Engineer: The target is a tRNA-binding domain-containing protein from an Acidobacteriota bacterium.

Target sequence: MEIELRTATIVTAERVPETDRLMRLEVDTGSEMRQLVAGIAGSYEADELPGLKITVVANLQPATIRGVESNGMVLAANTDDGPVLVTFAKDVPNGARVR

Starting nanobody, numbered sequentially along the chain: QVQLQESGGGLVQAGGSLRLSCAASGNIFIILSSGWYRQAPGKERELVAGIYRNGRTTYADSVKGRFTISRDNAKNTVYLQMNSLKPEDTAVYYCAVIGKLSGDSTKWERYWGQGTQVTVSS

Predicted starting complex, target first:
Amino acid sequence: MEIELRTATIVTAERVPETDRLMRLEVDTGSEMRQLVAGIAGSYEADELPGLKITVVANLQPATIRGVESNGMVLAANTDDGPVLVTFAKDVPNGARVR
Amino acid sequence: QVQLQESGGGLVQAGGSLRLSCAASGNIFIILSSGWYRQAPGKERELVAGIYRNGRTTYADSVKGRFTISRDNAKNTVYLQMNSLKPEDTAVYYCAVIGKLSGDSTKWERYWGQGTQVTVSS
């Protein structure tokens, strides 16, 4: 399977109820909006996430995580202090291919 | 149904300023984000500026320091102040809003305005 990485922007974020680590994200991929679930709540508060540019894996099969559908994966670096989102040093449009 | 009405476009000389407005009307429960896009002939539509529910703003590198996005939540209106305009800014400018129609809905949609022409002469 070839991994398709695309730029996106977080539009909304909220904690997944009854979990300590999961964040439900609505992200703008340029061509469509998608719901993703990501284990980043240990590193990020929901209210700081809207507007952040991220990298998503766009060609995964949908998955259900704690009852919430996830249509992709957010890239994050694992660090000793928790996951840190992968972003871009310069402005990029949504939906650009990352390789 | 949500409608977006842009205004404020027109013809202006290089170095001049324009202020675009976009008023959202209709049956919208909450606006999650608003933005301005532009499309010049033969080019793809590009994001110019965005503003999100948390107040964060974003700008294309080509307009940073010259354009400012702001909003008036009481009027459901978003603005784009465009200063130091250049001929390269000539395009049709589109307002876009992402919102929800109901507090109970997990569904949100993106809405577009019909566009307003901005022409910057040298």
């Amino acid at each position: 399977m070839e991994i398709e990485l695309r730029t996106a922007t977080i539009v909304t974020a909220e904690r997944v109820p009854e979990t300590d680590r999961l964040m439900r994200l609505e992200v703008d991929t340029g061509s469509e909006m998608r719901q993703l679930v990501a284990g980043i709540a240990g590193s990020y508060e929901a209210d700081e996430l809207p507007g952040l540019k991220i990298t998503v894996v766009a060609n995964l099969q949908p998955a259900t995580i704690r009852g919430v559908e996830s249509n992709g994966m957010v890239l994050a670096a694992n660090t000793d202090d928790g996951p840190v989102l992968v972003t871009f040093a310069k402005d990029v449009p949504n939906g650009a291919r990352v390789r | 149904q949500v409608q977006l009405q842009e205004s404020g476009g027109g013809l202006v000389q290089a170095g001049g300023s324009l202020r675009l407005s976009c008023a959202a009307s209709g049956n919208i429960f909450i606006i999650l984000s608003s933005g301005w896009y532009r499309q010049a002939p033969g080019k793809e539509r590009e994001l110019v500026a965005g503003i999100y529910r948390n107040g964060r703003t974003t700008y294309a590198d080509s307009v940073k320091g010259r354009f400012t996005i702001s909003r008036d939540n009481a009027k459901n209106t978003v603005y784009l102040q465009m200063n130091s305009l250049k001929p390269e800014d000539t395009a049709v400018y589109y307002c876009a809003v992402i919102g929800k129609l109901s507090g109970d809905s997990t569904k949100w949609e993106r809405y577009w305005g019909q566009g307003t022409q901005v022409t910057v002469s040298s």

Analyst: All structures and effects on binding here are a prediction model's presumably reasonable guesses, and none is a measurement.

Engineer: What does L32→K do in the binder's CDR1?

Analyst: It is predicted to be damaging. L32 rests against T12 on a target strand, and with lysine the model cannot place the nanobody reliably. A charged, flexible side chain probably suits this small packing contact less well than leucine. The starting sequence remains the working design.

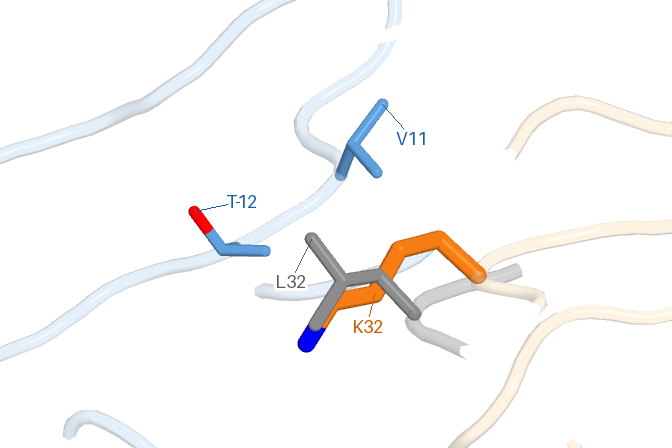
L32→K beside target V11 and T12, with the old side chain in gray, the new one in orange and target residues in blue. The close-ups each come from a single predicted structure, whose polar contacts are dashed; the text follows the consensus of the predictions, so the two can differ.

Engineer: And R56→W, in CDR2?

Analyst: That mutant scores below the working design. R56 hydrogen-bonds to the backbone of target E48 and P50 and lies against G51 and L52. With tryptophan, no trustworthy binding position emerges. Its rigid ring has a single hydrogen-bond donor and presumably cannot match arginine's reach to the backbone, so R56 stays.

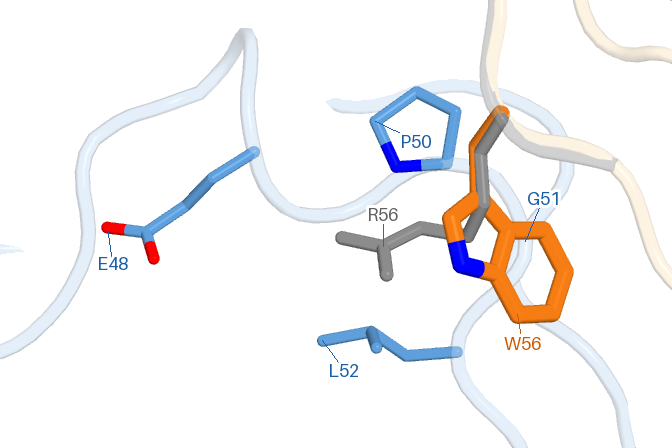
R56→W laid onto the earlier design's pose, with target E48, P50, G51 and L52.

Engineer: How does Y59→T fare, further along CDR2?

Analyst: It is predicted to be neutral. Tyrosine and threonine both only graze target D91, which may be why the ring is dispensable. Elsewhere, binder I98 loses its contact with target M33 at no evident net cost. The substitution is not carried forward.

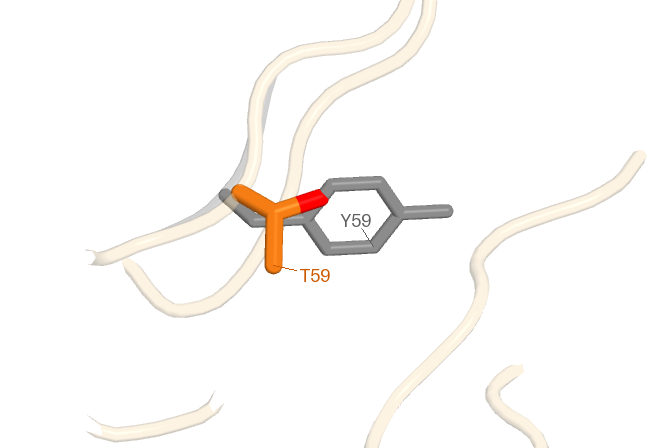
Close-up of Y59→T, with no target residue near enough to be drawn.

Engineer: What about K100→R in CDR3?

Analyst: The prediction is that it is advantageous. Neither residue holds a consistent contact with the target at this stage, so the contacts don't explain the gain. Arginine keeps the positive charge and spreads it over a broader group with more hydrogen-bond donors. R100 joins the working design.

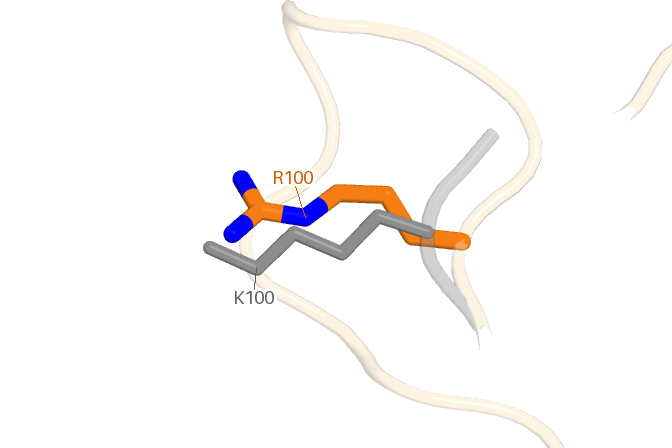
Close-up of K100→R, with no target residue near enough to be drawn.

Engineer: Suppose we add T106→S, in the same loop.

Analyst: It scores above the working design and is kept alongside R100. The substitution removes a methyl group and retains the hydroxyl, and neither residue touches the target consistently in this comparison. In the framework, binder D61 is no longer close to the like charge of target D91. Less repulsion could help, though the link to position 106 is uncertain.

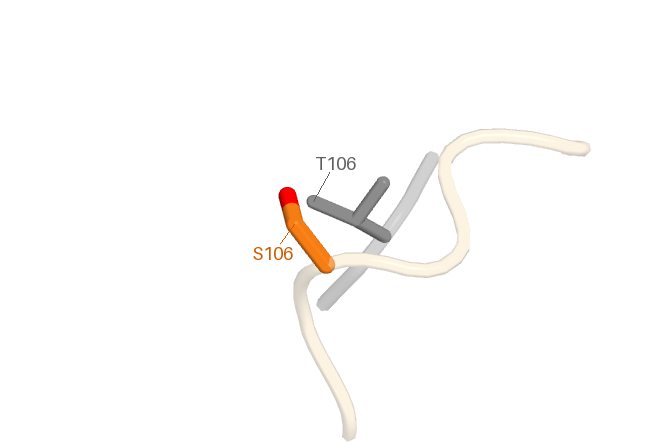
Close-up of T106→S, with no target residue near enough to be drawn.

Engineer: What happens with Y52→F in CDR2?

Analyst: It is predicted to be strongly deleterious. Binder Y52 sits against target T9, P50 and G51. Phenylalanine keeps all of these and adds V11, so the contacts don't account for the drop. The missing hydroxyl is the only chemical difference, which suggests it matters, although no hydrogen bond from it to the target is seen. Tyrosine stays.

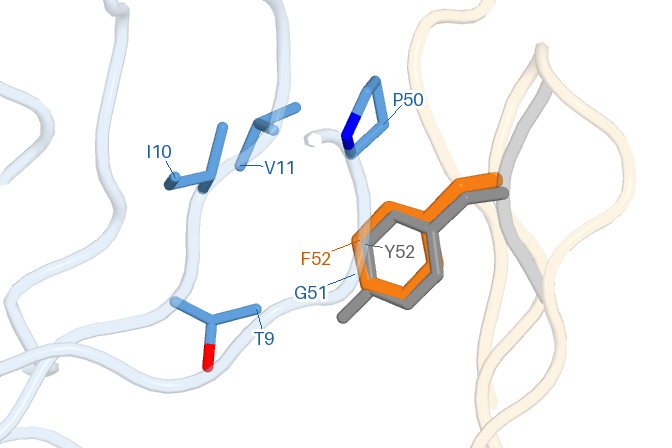
Y52→F with target T9, I10, V11, P50 and G51.

Engineer: Back in CDR3, how about R110→I?

Analyst: The mutant scores far below the working design. R110 forms a salt bridge with D28 on a target strand, and with isoleucine the model loses confidence in where the nanobody sits. A short hydrocarbon side chain offers an aspartate neither charge nor hydrogen bonds, a likely reason for the loss. We keep R110.

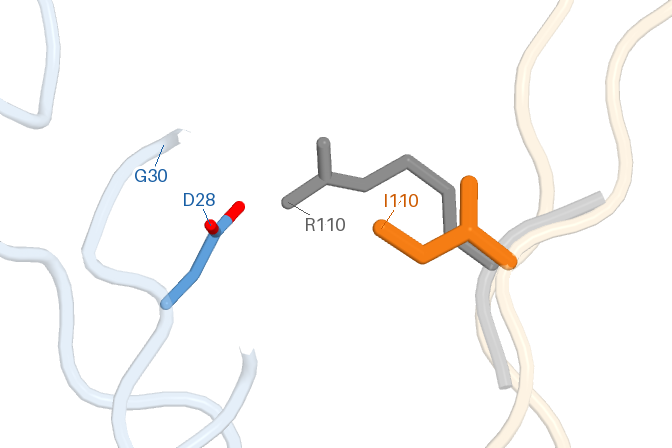
R110→I laid onto the earlier design's pose, with target D28 and G30.

Engineer: What does N54→T give in CDR2?

Analyst: A substitution predicted to be very damaging, and it is dropped. N54 packs against target P50 and hydrogen-bonds to the backbone of both P50 and the helical residue D47. The threonine mutant has no dependable docked structure. Threonine is polar too, but it is shorter and branched near the backbone, so it probably cannot put a donor where the amide does.

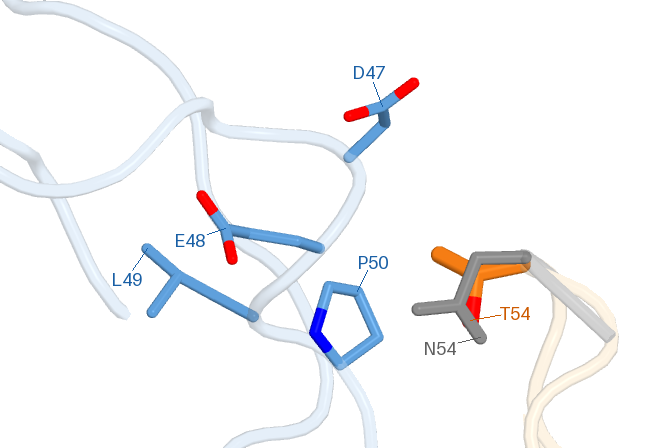
N54→T laid onto the earlier design's pose, with target D47, E48, L49 and P50.

Engineer: And R56→K?

Analyst: It scores below the working design, so arginine remains. Lysine preserves the hydrogen bonds to the backbone of target E48 and P50, but packs against P50 instead of G51 and L52.

The surroundings shift as well. Binder L32 loses target V11, binder Y52 loses target T9, and binder N54 loses its bond to the P50 backbone. Meanwhile binder T58 picks up target G51, and binder D61 gains a backbone hydrogen bond to target D91 while approaching its negative charge again. My inference is that charge and donors alone fall short, and arginine's flat tip helps seat the loop.

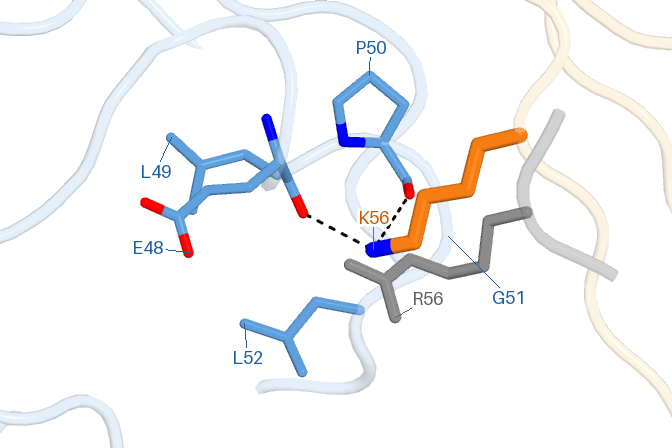
R56→K with target E48, L49, P50, G51 and L52.

Engineer: What is the outcome for Y52→K?

Analyst: Lysine is predicted to be highly deleterious and is not kept. Where tyrosine covers target T9, P50 and G51, this mutant has no settled placement. Those residues are uncharged, so they would offer lysine's charge no partner, while the ring's broad packing face is lost.

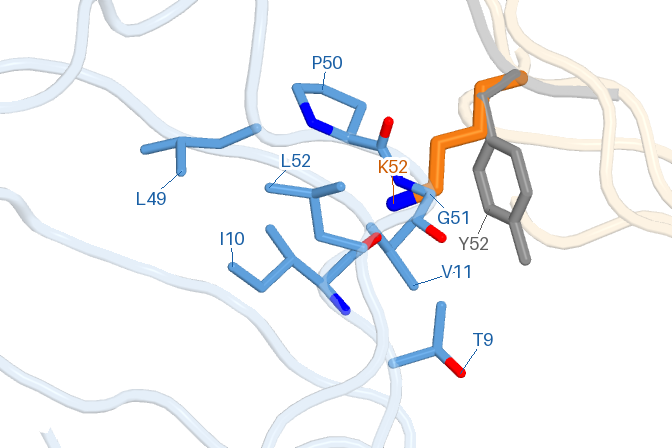
Y52→K laid onto the earlier design's pose, with target T9, I10, V11, L49, P50, G51 and L52.

Engineer: How does R110→K compare?

Analyst: It scores far below the working design, which keeps its arginine. Lysine could in principle preserve the salt bridge to target D28, yet the modelled complex becomes unreliable. Taken with isoleucine, this suggests the site needs more than positive charge, perhaps arginine's extra reach or its ability to meet both oxygens of a carboxylate.

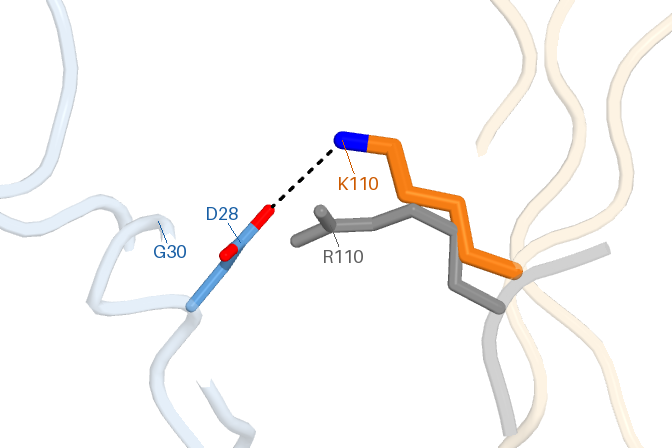
R110→K with target D28 and G30.

Engineer: What about Y52→W?

Analyst: Severely damaging, by the prediction, so it is set aside. Tyrosine's fit against target T9, P50 and G51 gives way to an uncertain binding position. Tryptophan is aromatic, but it is wider and has no hydroxyl. As with phenylalanine, a ring alone seems insufficient.

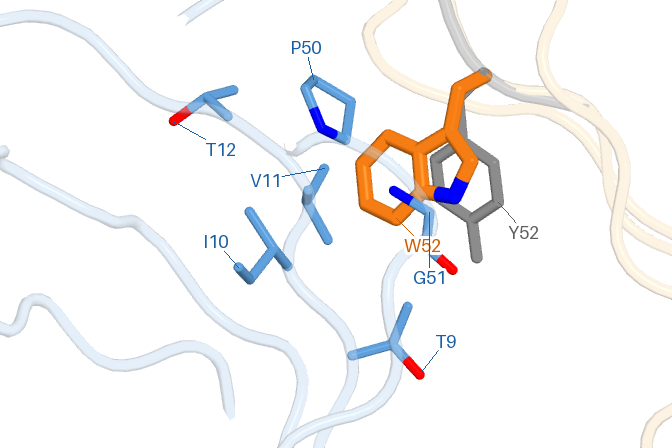
Y52→W laid onto the earlier design's pose, with target T9, I10, V11, T12, P50 and G51.

Engineer: And if the substitution is N54→A?

Analyst: That mutant lands far below the working design and is discarded. The model finds no convincing arrangement for the pair. A methyl group cannot make the amide's hydrogen bonds to the target backbone at D47 and P50, and it offers P50 less surface. Since alanine is small, crowding is an unlikely explanation.

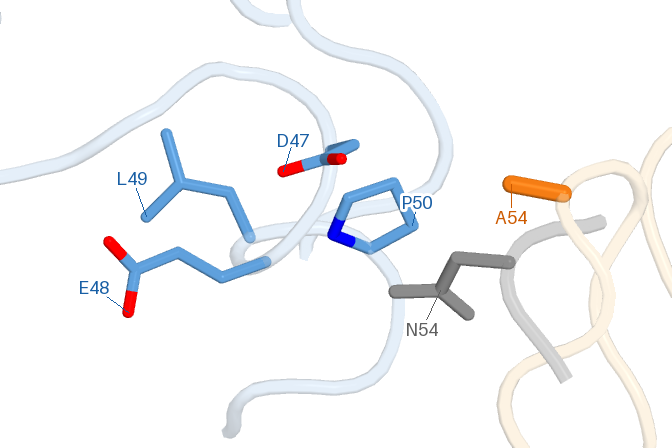
N54→A with target D47, E48, L49 and P50.

Engineer: What does R56→L do?

Analyst: It is predicted to be strongly deleterious, and R56 stays. No reliable complex remains to show new contacts. Leucine could supply some packing near target G51 and L52, but its side chain cannot bond to the backbone of E48 and P50. It costs more than lysine or tryptophan, each of which has a donor, and that fits a role for hydrogen bonding here.

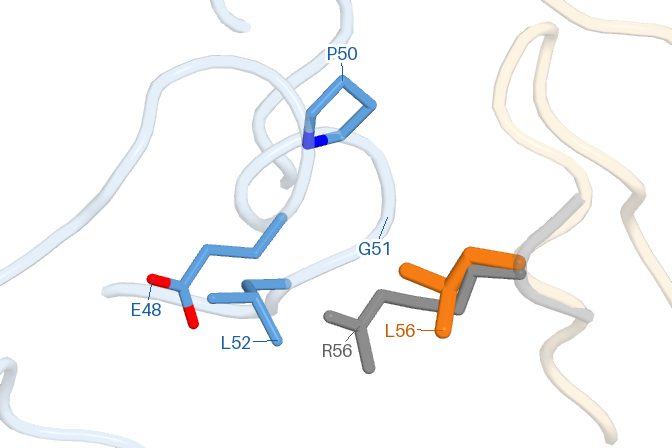
R56→L laid onto the earlier design's pose, with target E48, P50, G51 and L52.

Engineer: How about N54→L?

Analyst: Leucine scores far below asparagine and is not adopted. The docking is again uncertain. Leucine has roughly asparagine's shape, but would present methyl groups to the target backbone at D47 and P50. Together with threonine and alanine, it points to a need for the amide itself.

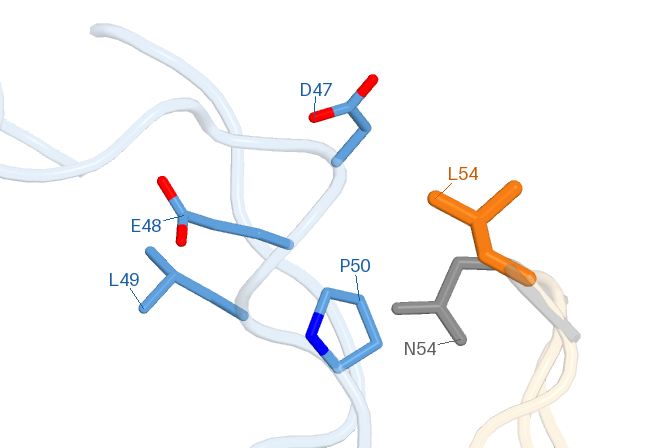
N54→L with target D47, E48, L49 and P50.

Engineer: What comes of Y52→I?

Analyst: The model predicts it to be very damaging, leaving the working design unchanged. It gives no firm placement to compare with tyrosine's contacts at target T9, P50 and G51. Isoleucine is hydrophobic but lacks both the flat ring and the hydroxyl, a combination that none of the replacements here reproduces.

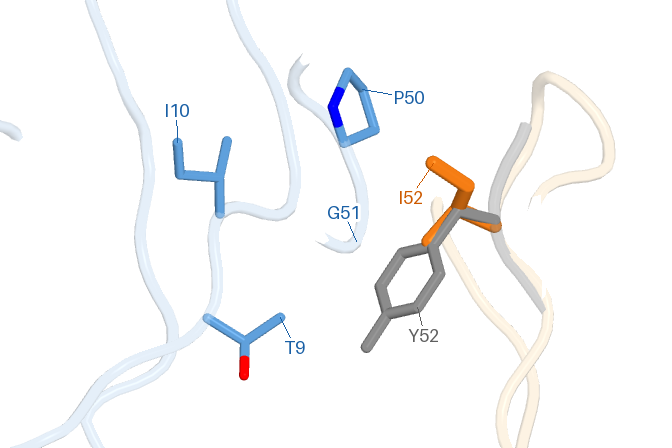
Y52→I laid onto the earlier design's pose, with target T9, I10, P50 and G51.

Engineer: And G99→Q, in CDR3?

Analyst: It is predicted to be strongly beneficial and enters the working design. Neither glycine nor glutamine makes a lasting target contact, so the effect looks indirect. Binder R56 now packs against target E48 and P50 instead of G51, and binder D61 gains a backbone hydrogen bond to target D91. Binder Y52 loses target T9, and binder N54 loses its bond to the P50 backbone.

Several of these shifts also appear with R56→K, which scores lower, so they don't explain the gain by themselves. Replacing a flexible glycine may steady CDR3, but that is an inference.

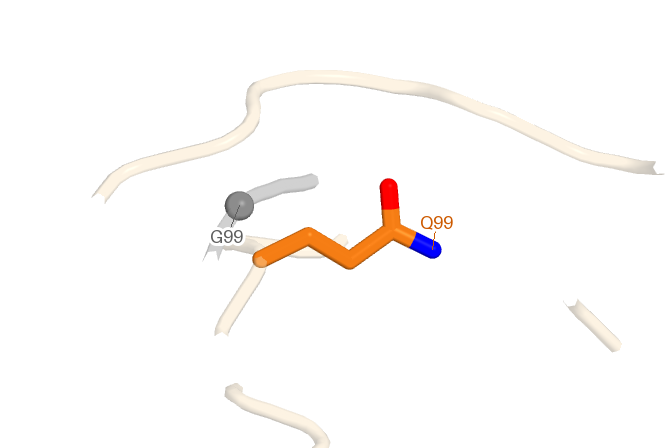
Close-up of G99→Q, with no target residue near enough to be drawn.

Engineer: Which design comes out best overall?

Analyst: The one carrying G99→Q/K100→R/T106→S. It scores far above the starting nanobody, and its interface is predicted with confidence.

Final sequence: QVQLQESGGGLVQAGGSLRLSCAASGNIFIILSSGWYRQAPGKERELVAGIYRNGRTTYADSVKGRFTISRDNAKNTVYLQMNSLKPEDTAVYYCAVIQRLSGDSSKWERYWGQGTQVTVSS

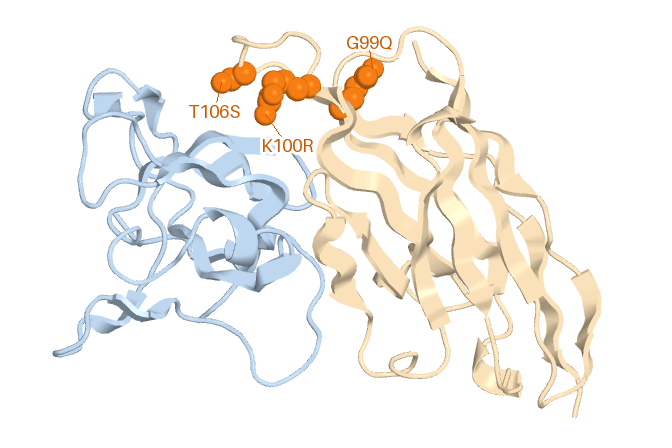
The whole final complex, with the target in pale blue, the binder in pale orange and the side chains that differ from the start as orange spheres.

Engineer: So what does this target want from a binder?

Analyst: The predictions favor a precise fit of CDR2 to the target stretch from D47 to G51. That means tyrosine at binder position 52 against target V11, P50 and G51, asparagine at 54 bonding to the D47 backbone, and arginine at 56 bonding to the E48 and P50 backbone. They also favor arginine at binder position 110, paired with target D28, and leucine over lysine at 32, against target V11 and T12.

In the final model, binder W108 hydrogen-bonds to target E26 and packs along E26, M33, R34 and Q35. Binder I98 touches target M33, and binder D61 bonds to target D91 despite their like charges. None of those three binder positions is varied, so their preferences are untested.

The predicted gains all lie in CDR3, with glutamine at 99, arginine at 100 and serine at 106. In the finished complex, R100 forms a salt bridge with target E26, though near the positive R24, and S106 hydrogen-bonds to target Q35. Neither contact is steady when those substitutions first appear.

The predictions argue against lysine on the uncharged packing surfaces, and against hydrocarbon side chains where the target offers backbone oxygens or an aspartate. They also disfavor seemingly conservative swaps at the main contacts, including phenylalanine for binder Y52 and lysine for binder R56 or R110.